Fitting a nanobody to an acidic surface of a 2Fe-2S ferredoxin

A surface rich in carboxylates is difficult to bind, because each charged group that a partner covers gives up water and needs a polar interaction in return. The site considered here, on a 2Fe-2S ferredoxin from Pseudobdellovibrionaceae, poses this problem along a loop and an adjoining helix, where aspartates and glutamates lie among a few hydrophobic and basic side chains. All structures and outcomes are computed rather than measured, with each mutation judged from a predicted interface.

The target sequence is: MSGYKQHLFICTNSPDREGKCGSKGSEELRLALKQRCGKEFGKDVRVNASGCLGHCERGIAAVLYPQGEWFLDLAKEDQEVLFRAVQEKIK

The starting nanobody sequence is: QVQLVESGGGLVQAGGSLRLSCAASGITFSKSANGWYRQAPGKERELVAGILRSSSYAYYADSVKGRFTISRDNAKNTVYLQMNSLKPEDTAVYYCAAFEADGTYYEYWGQGTQVTVSS

Here is the predicted structure of the unmutated complex.
């Protein structure tokens, strides 16, 4: 990885299929996190869309590397909590 | 109109415990994410603990892990912060927050409750 300290992958899979991360507003969550993390952390954090992470029934799903920490059952309301969880890993 | 009211703050000796409560009106906590934040004099407000909308996961700042527990009682529309093994550095104003995504993302904040930990 090109010098990022943290990589947050947010599933945006299948926006047109009910029950999948994409249909639950995951791209909105991803964009919010990308903007906030980019402003606050610059190149220390990469926020990226991903395809299926294998947990779509527990969507929205995200994973933070290098720790391998999973976040399941995320919703658009969880933007601040997720942002602060990432912030703690950069400190 | 949304209103968040914190209670349970006060003065406590180091090593002691307090339980903060945040009762809400005008917002349904079962449909929101919640957080407890704190701000000490001269410092920026920081997240202490957060709970997802689903309640399936709770996040804690490293400084409070193992000592503080966030919980939510949706029937009472109330979120709690159990604070154990308190230290003088936990002294701050504690704020309850709620986050809602109803077409637009909204943040709601309480007025705060003072927690003072003496040595």
């Amino acid at each position: 990885m090109s010098g990022y300290k943290q990589h947050l992958f947010i599933c945006t899979n299948s926006p047109d299929r009910e029950g999948k991360c994409g249909s639950k507003g995951s791209e909105e969550l991803r964009l919010a996190l990308k903007q906030r993390c980019g402003k606050e952390f610059g190149k220390d954090v990469r926020v990226n869309a991903s395809g299926c992470l294998g947990h779509c029934e527990r969507g929205i799903a995200a994973v933070l590397y290098p720790q391998g920490e999973w976040f399941l059952d995320l919703a658009k309301e969880d933007q601040e909590v997720l942002f602060r969880a990432v912030q703690e890993k950069i400190k | 109109q949304v209103q968040l009211v914190e209670s349970g703050g006060g003065l406590v000796q180091a090593g002691g415990s307090l339980r903060l409560s945040c009762a809400a009106s005008g917002i349904t906590f079962s449909k929101s994410a919640n957080g407890w934040y704190r701000q000490a004099p001269g410092k920026e407000r920081e997240l202490v603990a957060g709970i997802l909308r689903s309640s399936s996961y709770a996040y804690y700042a490293d400084s409070v892990k193992g000592r503080f527990t966030i919980s939510r009682d949706n029937a009472k529309n109330t979120v709690y912060l159990q604070m154990n093994s308190l230290k003088p550095e936990d002294t701050a104003v504690y704020y309850c927050a709620a986050f809602e995504a109803d077409g637009t993302y909204y943040e709601y904040w309480g007025q705060g409750t003072q927690v003072t930990v003496s040595s």

Residues are numbered sequentially along each chain, without an antibody numbering scheme. Every mutation is in the nanobody, and each variant is made from and compared with the working design, the best sequence up to that point.

S54P+Y59R is strongly disfavored by the calculation. In CDR2, S54 only grazes target D73, while Y59 lies against the target helix at R84, A85 and E88. The variant cannot be placed reliably on the target. Proline may distort the loop, or arginine may be repelled by target R84.

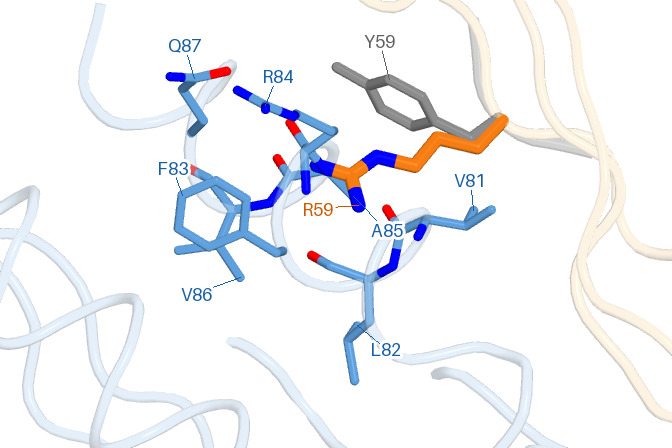
Y59R is overlaid on the working design's pose near target V81, R84 and A85, with the old side chain in gray, the new one in orange and target residues in blue. In every panel, a dashed line is a polar contact in that particular model; some don't hold up in repeat predictions, and the text doesn't count them.

S54A+Y105W gives a large predicted loss. Y105, in CDR3, rests against target E77 and Q79 and hydrogen-bonds to the backbone of target E80. No dependable complex emerges for the variant. Tryptophan is bulkier and lacks the tyrosine hydroxyl, which offers one explanation, although position 54 loses a hydroxyl too.

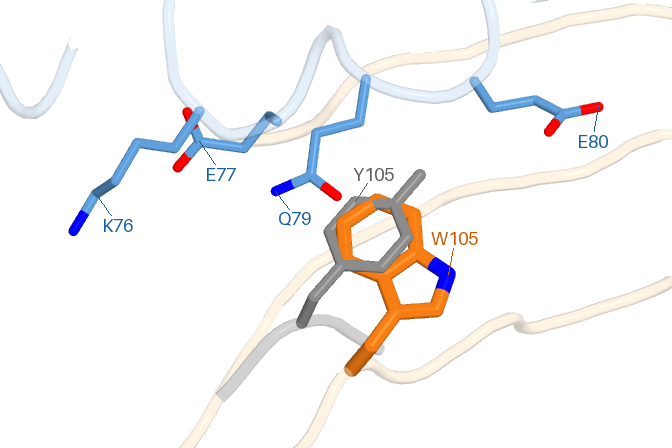
Y105W is overlaid on the earlier pose beside target E77, Q79 and E80.

E100L+A101S leaves the ranking essentially unchanged and is not kept. Position 100 of CDR3 makes only marginal contact with target E77 as either glutamate or leucine. S101 preserves the alanine's contacts with target K76 and E77 and adds a backbone hydrogen bond to the latter, with no evident net benefit.

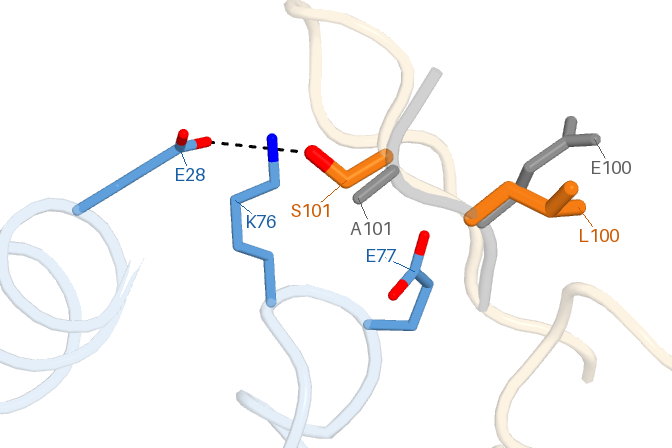
A101S and E100L are shown with target E28, K76 and E77.

A33I+S56V+A101D ranks far lower. A33, in CDR1, sits against target E77 and D78, and S56, in CDR2, hydrogen-bonds to target D73. The new contacts are uncertain, but each mutation has a plausible cost: isoleucine adds bulk, valine cannot make the serine's side-chain bond, and aspartate brings negative charge toward target E77.

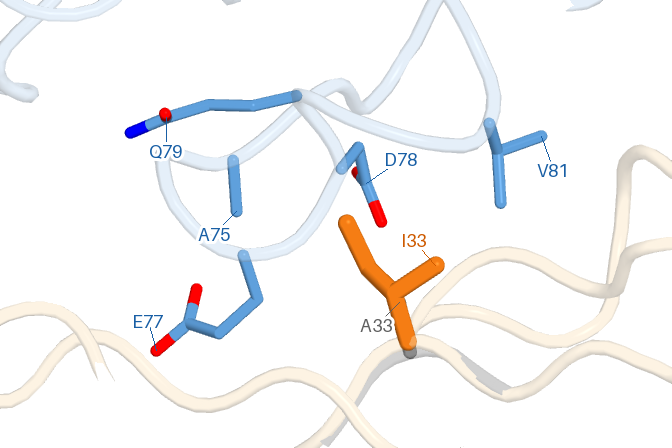
A33I is superposed on the earlier pose near target E77, D78 and V81.

With S32R+Y105H, the modelled interaction becomes much weaker. S32 of CDR1 lies at the fringe of target E77, where an arginine might seem complementary, yet the variant finds no convincing orientation. The shorter histidine may fail to reach the target E80 backbone as Y105 does.

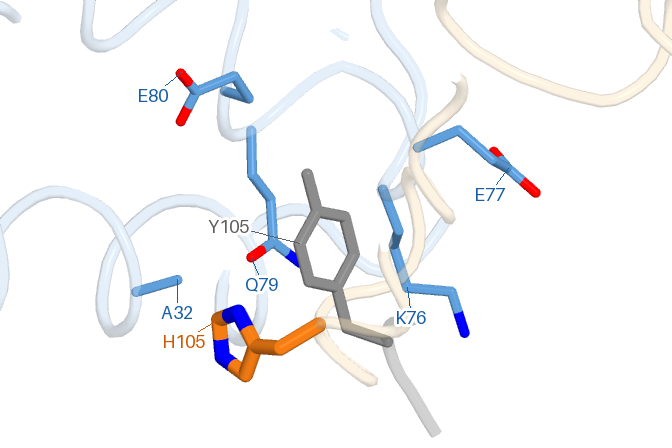
Y105H is placed on the earlier pose among target E77, Q79 and E80.

S56Y+A101H is predicted to bind much more weakly. Rings replace small side chains at two contact points, position 56 beside target D73 and position 101 beside target K76 and E77. Without a trustworthy model of the complex, the loss cannot be assigned to either.

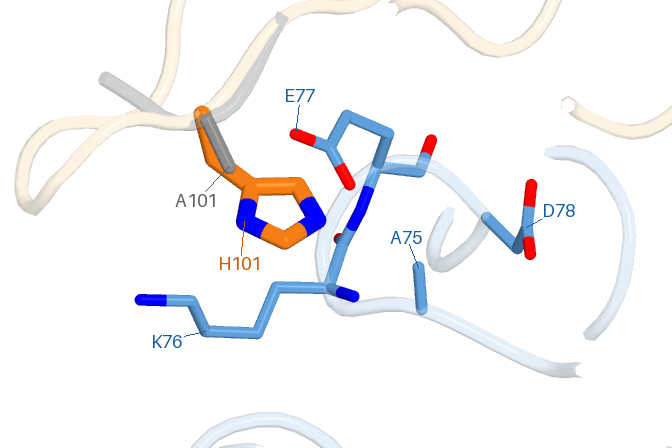
A101H is overlaid on the earlier pose along target A75 to D78.

A33L+Y57K produces a large predicted loss. Y57 of CDR2 ordinarily lies against target F71 and hydrogen-bonds to target E69, whereas the variant's placement is unresolved. Lysine gives up the aromatic ring, and leucine may crowd target E77 and D78 where alanine fits.

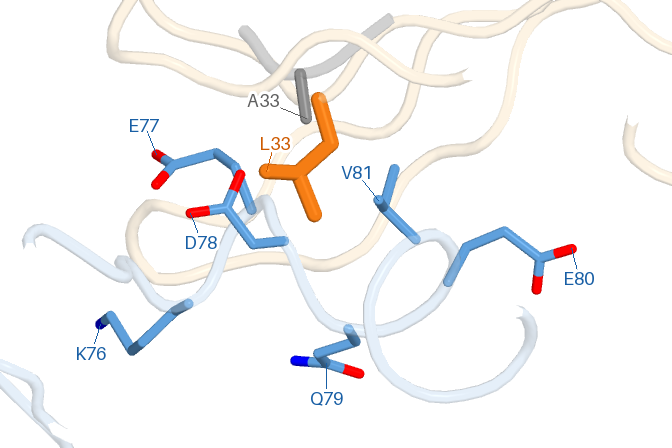
A33L is superposed on the earlier pose near target E77, D78 and V81.

R53K+A101H is strongly favored by the calculation and becomes the working design. In CDR2, K53 does what the arginine did, contacting target A75 and E77, forming a salt bridge with E77 and making a backbone hydrogen bond to target D78. H101 retains contact with target K76 and E77 and also reaches target E28, to which it hydrogen-bonds. Elsewhere, Y57 gains a hydrogen bond to target R58. The reach to E28 is an attractive explanation, though neither mutation is isolated. Histidine is evidently acceptable at 101, which casts suspicion on S56Y in the earlier pairing.

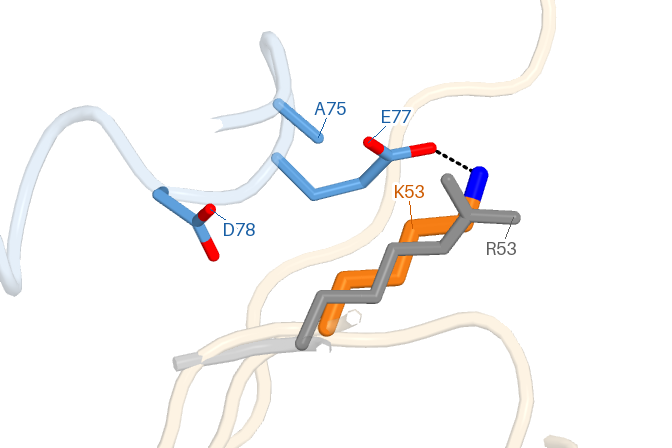
R53K is shown with target A75, E77 and D78.

S56T+Y57R+Y105H ranks far below this new working design. It alters the residues that hydrogen-bond to target D73, R58 and the E80 backbone, respectively, and yields no reliable complex. Because Y57 now lies against target R58 and L72, an arginine there may meet charge repulsion.

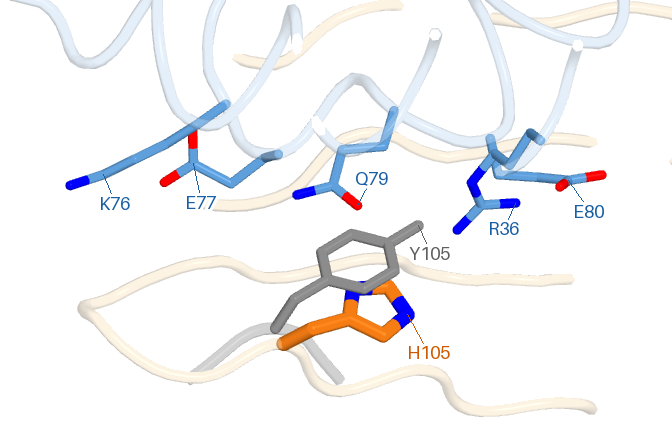
Y105H is overlaid on the earlier pose near target R36, E77, Q79 and E80.

For A33H+S54T+S56A, predicted binding is much weaker. The mutations put a ring where A33 meets target E77 and D78, branch the side chain at peripheral position 54, and remove the S56 hydroxyl facing target D73. Crowding and a lost hydrogen bond are both possible, but the bound geometry is too uncertain to tell.

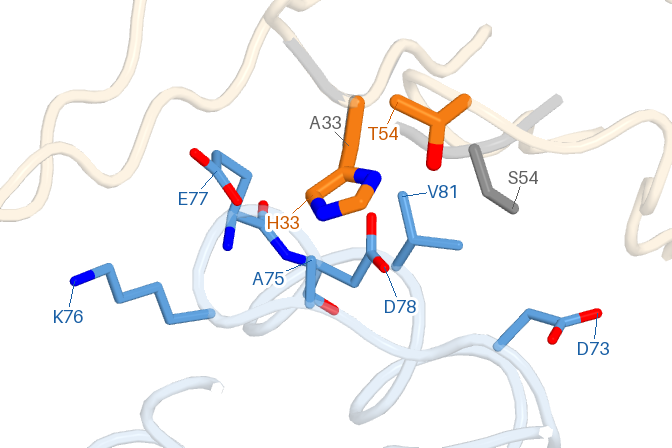
A33H and S54T are placed on the earlier pose with target D73, E77 and D78.

K31Y+A33G+F99R is heavily disfavored by the calculation. K31 only brushes target E77, but F99 of CDR3 covers target E80 and V81. No credible arrangement is found for the variant. Losing the phenyl ring and the A33 methyl group may cost more packing than an arginine near target E80 can repay.

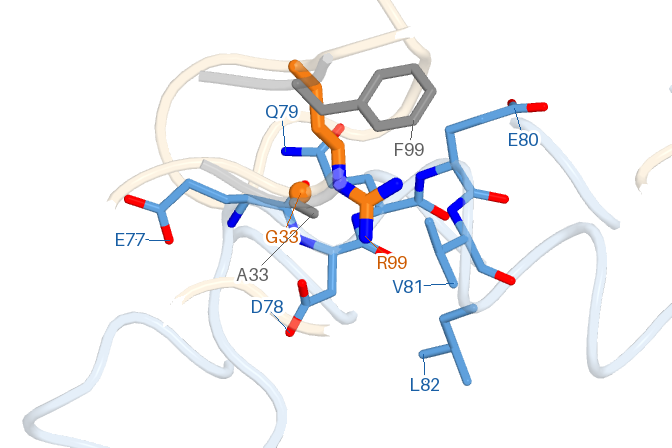
F99R and A33G are superposed on the earlier pose beside target E77, D78, E80 and V81.

N34M+K53R brings a large predicted loss. N34 of CDR1 scarcely reaches target V81, K53 pairs with target E77, and the variant has no well-defined binding mode. Since arginine makes the same contacts as lysine in the starting design, the contacts do not explain this result. Methionine may disturb the nanobody's own packing, or lysine may matter more than its contacts suggest.

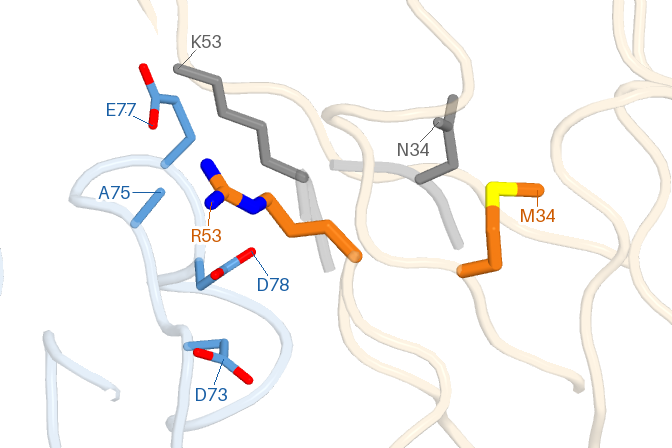
K53R and N34M are shown with target D73, A75, E77 and D78.

L52I+E100I+Y106K is predicted to bind more tightly, and all three mutations are carried forward. In CDR2, L52 contacts target L74 and D78, and I52 extends this to target D73 and V81. Position 100 remains marginal to target E77, and position 106 has no persistent target contact before or after. Neighbouring residues adjust: Y57 regains target F71 and loses its bond to target R58, while Y59 gains contact with target E80 and a hydrogen bond to the target V81 backbone. A33 and framework Y37 lose their packing against target D78 and E80, respectively. A better fit of the β-branched isoleucine is plausible, but the other mutations also make the nanobody more positive, which may suit an acidic site.

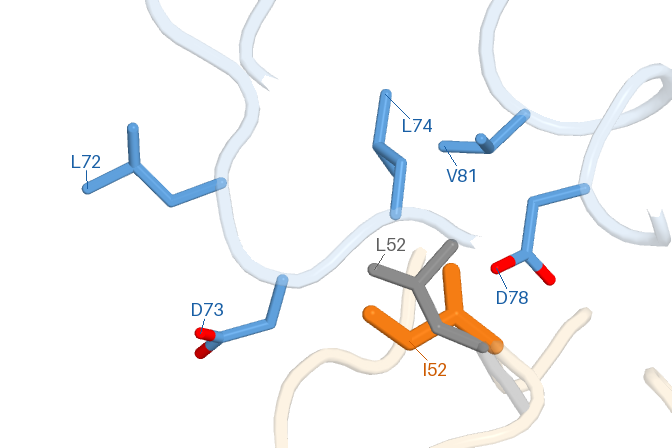
L52I is shown among target D73, L74, D78 and V81.

With N34S+Y59A+T104E, the modelled interaction weakens sharply. Y59A removes the ring lying against target E80 and V81, whereas neither N34 nor T104 consistently touches the target. The variant cannot be positioned with confidence, so the lost ring cannot be separated from indirect effects on loop shape or charge.

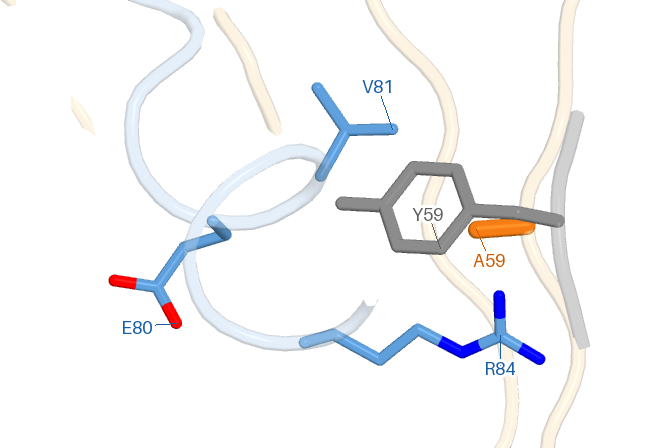
Y59A is overlaid on the earlier pose near target E80, V81 and R84.

S55G+Y59A gives a predicted gain and becomes the working design. A59 exchanges the tyrosine's interactions with target E80 and V81 for contact with target A85, while position 55 stays without a stable target contact. Y57 also reaches target A85, Y37 again rests against target E80, and A33 shifts from target E77 to D78. Glycine may let CDR2 settle differently around the smaller residue at 59. The tyrosine is dispensable in this setting, suggesting that the preceding loss involves N34S or T104E, or that A59 needs G55.

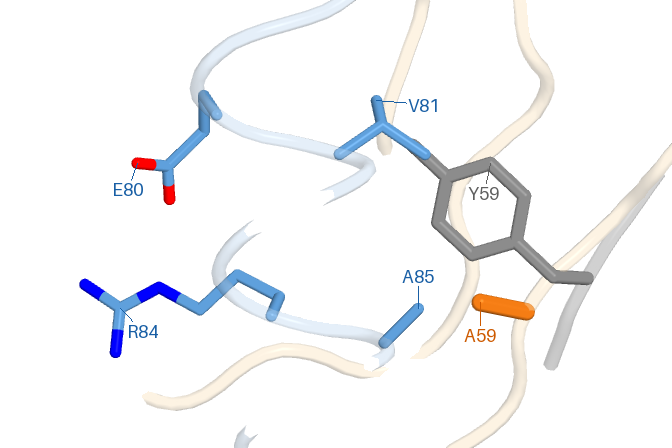
Y59A is shown with target E80, V81, R84 and A85.

K31N+S54Y+Y57M ranks much lower. Position 31 stays peripheral to target E77, Y54 gains contact with target A75, and M57 keeps target F71 but loses A85. A33 and H101 gain interactions with target E77, but I52, A59 and F99 lose contact with target L74, A85 and V81, respectively. This erosion of hydrophobic packing probably outweighs the additions.

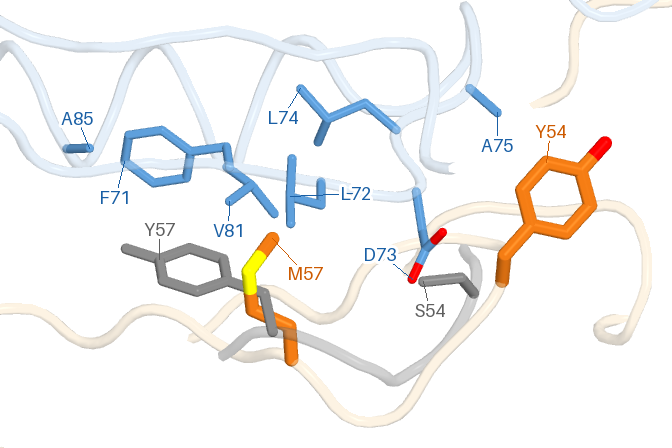
Y57M and S54Y are shown with target F71, D73, A75 and A85.

A33D+I52Y is strongly disfavored by the calculation. Aspartate introduces a carboxylate where A33 touches target D78, and tyrosine may be too large for the space that I52 fills between target L74 and V81. Both explanations remain tentative, as no reliable complex is obtained.

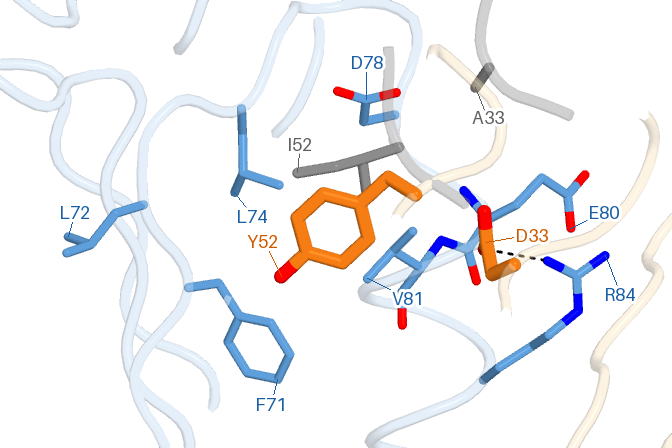
I52Y and A33D are shown with target L74, D78, E80 and V81.

K53L+H101M leads to a large predicted loss. L53 still contacts target A75 and E77 and keeps the backbone bond to D78, while M101 still contacts target E28, K76 and E77 and adds a backbone bond to E77. However, the salt bridge to target E77 and the hydrogen bond to target E28 disappear. Packing also shifts, with Y57 and A59 leaving target A85. The result suggests that covering these carboxylates without polar side chains is costly.

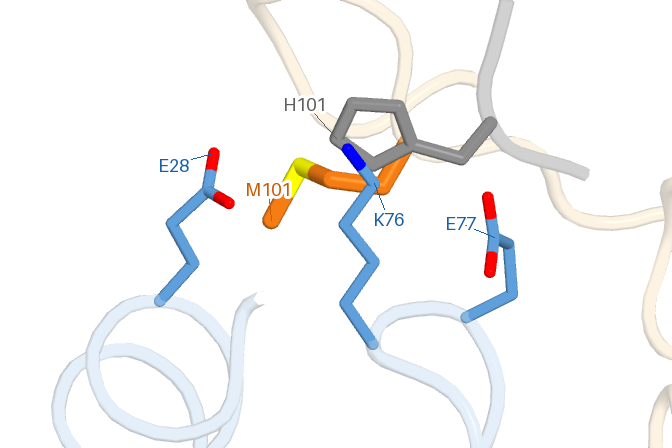
H101M is shown beside target E28, K76 and E77.

F99K+E107D is predicted to bind far more weakly. In the working design, F99 covers target E80 and V81, and E107 of CDR3 forms a salt bridge with target R36 despite lying near target E80. The variant's contacts cannot be established, but lysine lacks the aromatic surface and aspartate may be too short to maintain the bridge.

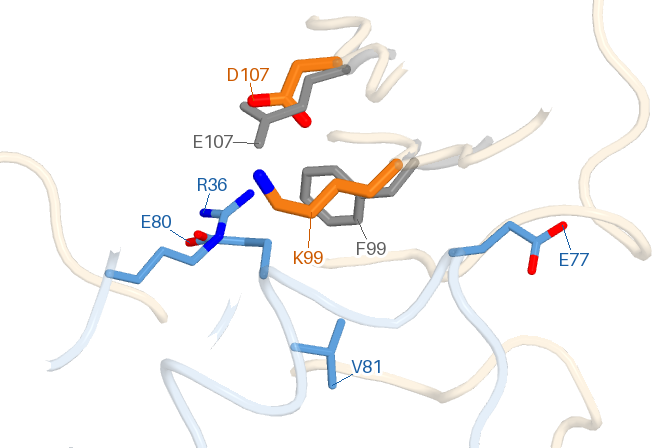
F99K and E107D are superposed on the earlier pose near target R36, E80 and V81.

The best design overall carries L52I+R53K+S55G+Y59A+E100I+A101H+Y106K. It ranks far above the starting nanobody, and its interface is predicted with confidence.

Its sequence is: QVQLVESGGGLVQAGGSLRLSCAASGITFSKSANGWYRQAPGKERELVAGIIKSGSYAAYADSVKGRFTISRDNAKNTVYLQMNSLKPEDTAVYYCAAFIHDGTYKEYWGQGTQVTVSS

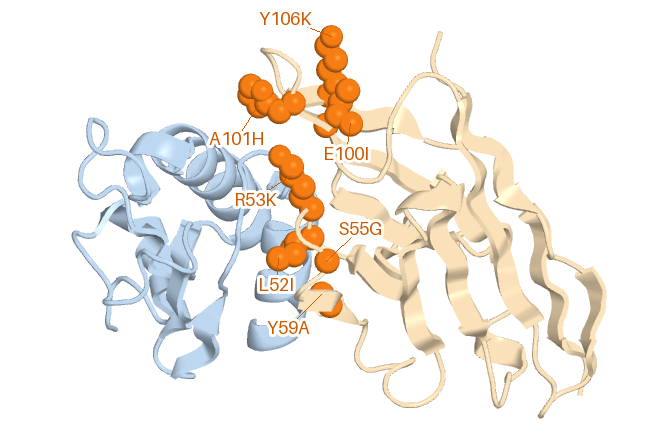
The whole final complex is shown with the target in pale blue, the nanobody in pale orange and the side chains that differ from the start as orange spheres.

The predictions favor a binder that gives the target's carboxylates polar partners: K53 for target E77, H101 for target E28, S56 for target D73 and Y37 for target E80. Alongside these, they favor well-fitted hydrophobic side chains, with I52 against target L74 and V81, Y57 against target F71 and A85, and F99 over target E80 and V81. Y105 lies along target E77 and Q79 and joins E107 in engaging target R36. Alanine suits position 33, and also position 59 when accompanied by G55. I100 and K106 are retained but make little or no direct contact.

The predictions disfavor variants that replace A33, S54 or S56, exchange the aromatic residues at 57, 99 or 105, or make both 53 and 101 nonpolar, although these mutations are always seen in combination and their individual costs remain inferred. Positive charge alone does not appear sufficient on this acidic surface, since every variant with lysine or arginine in place of an interface aromatic residue ranks far lower.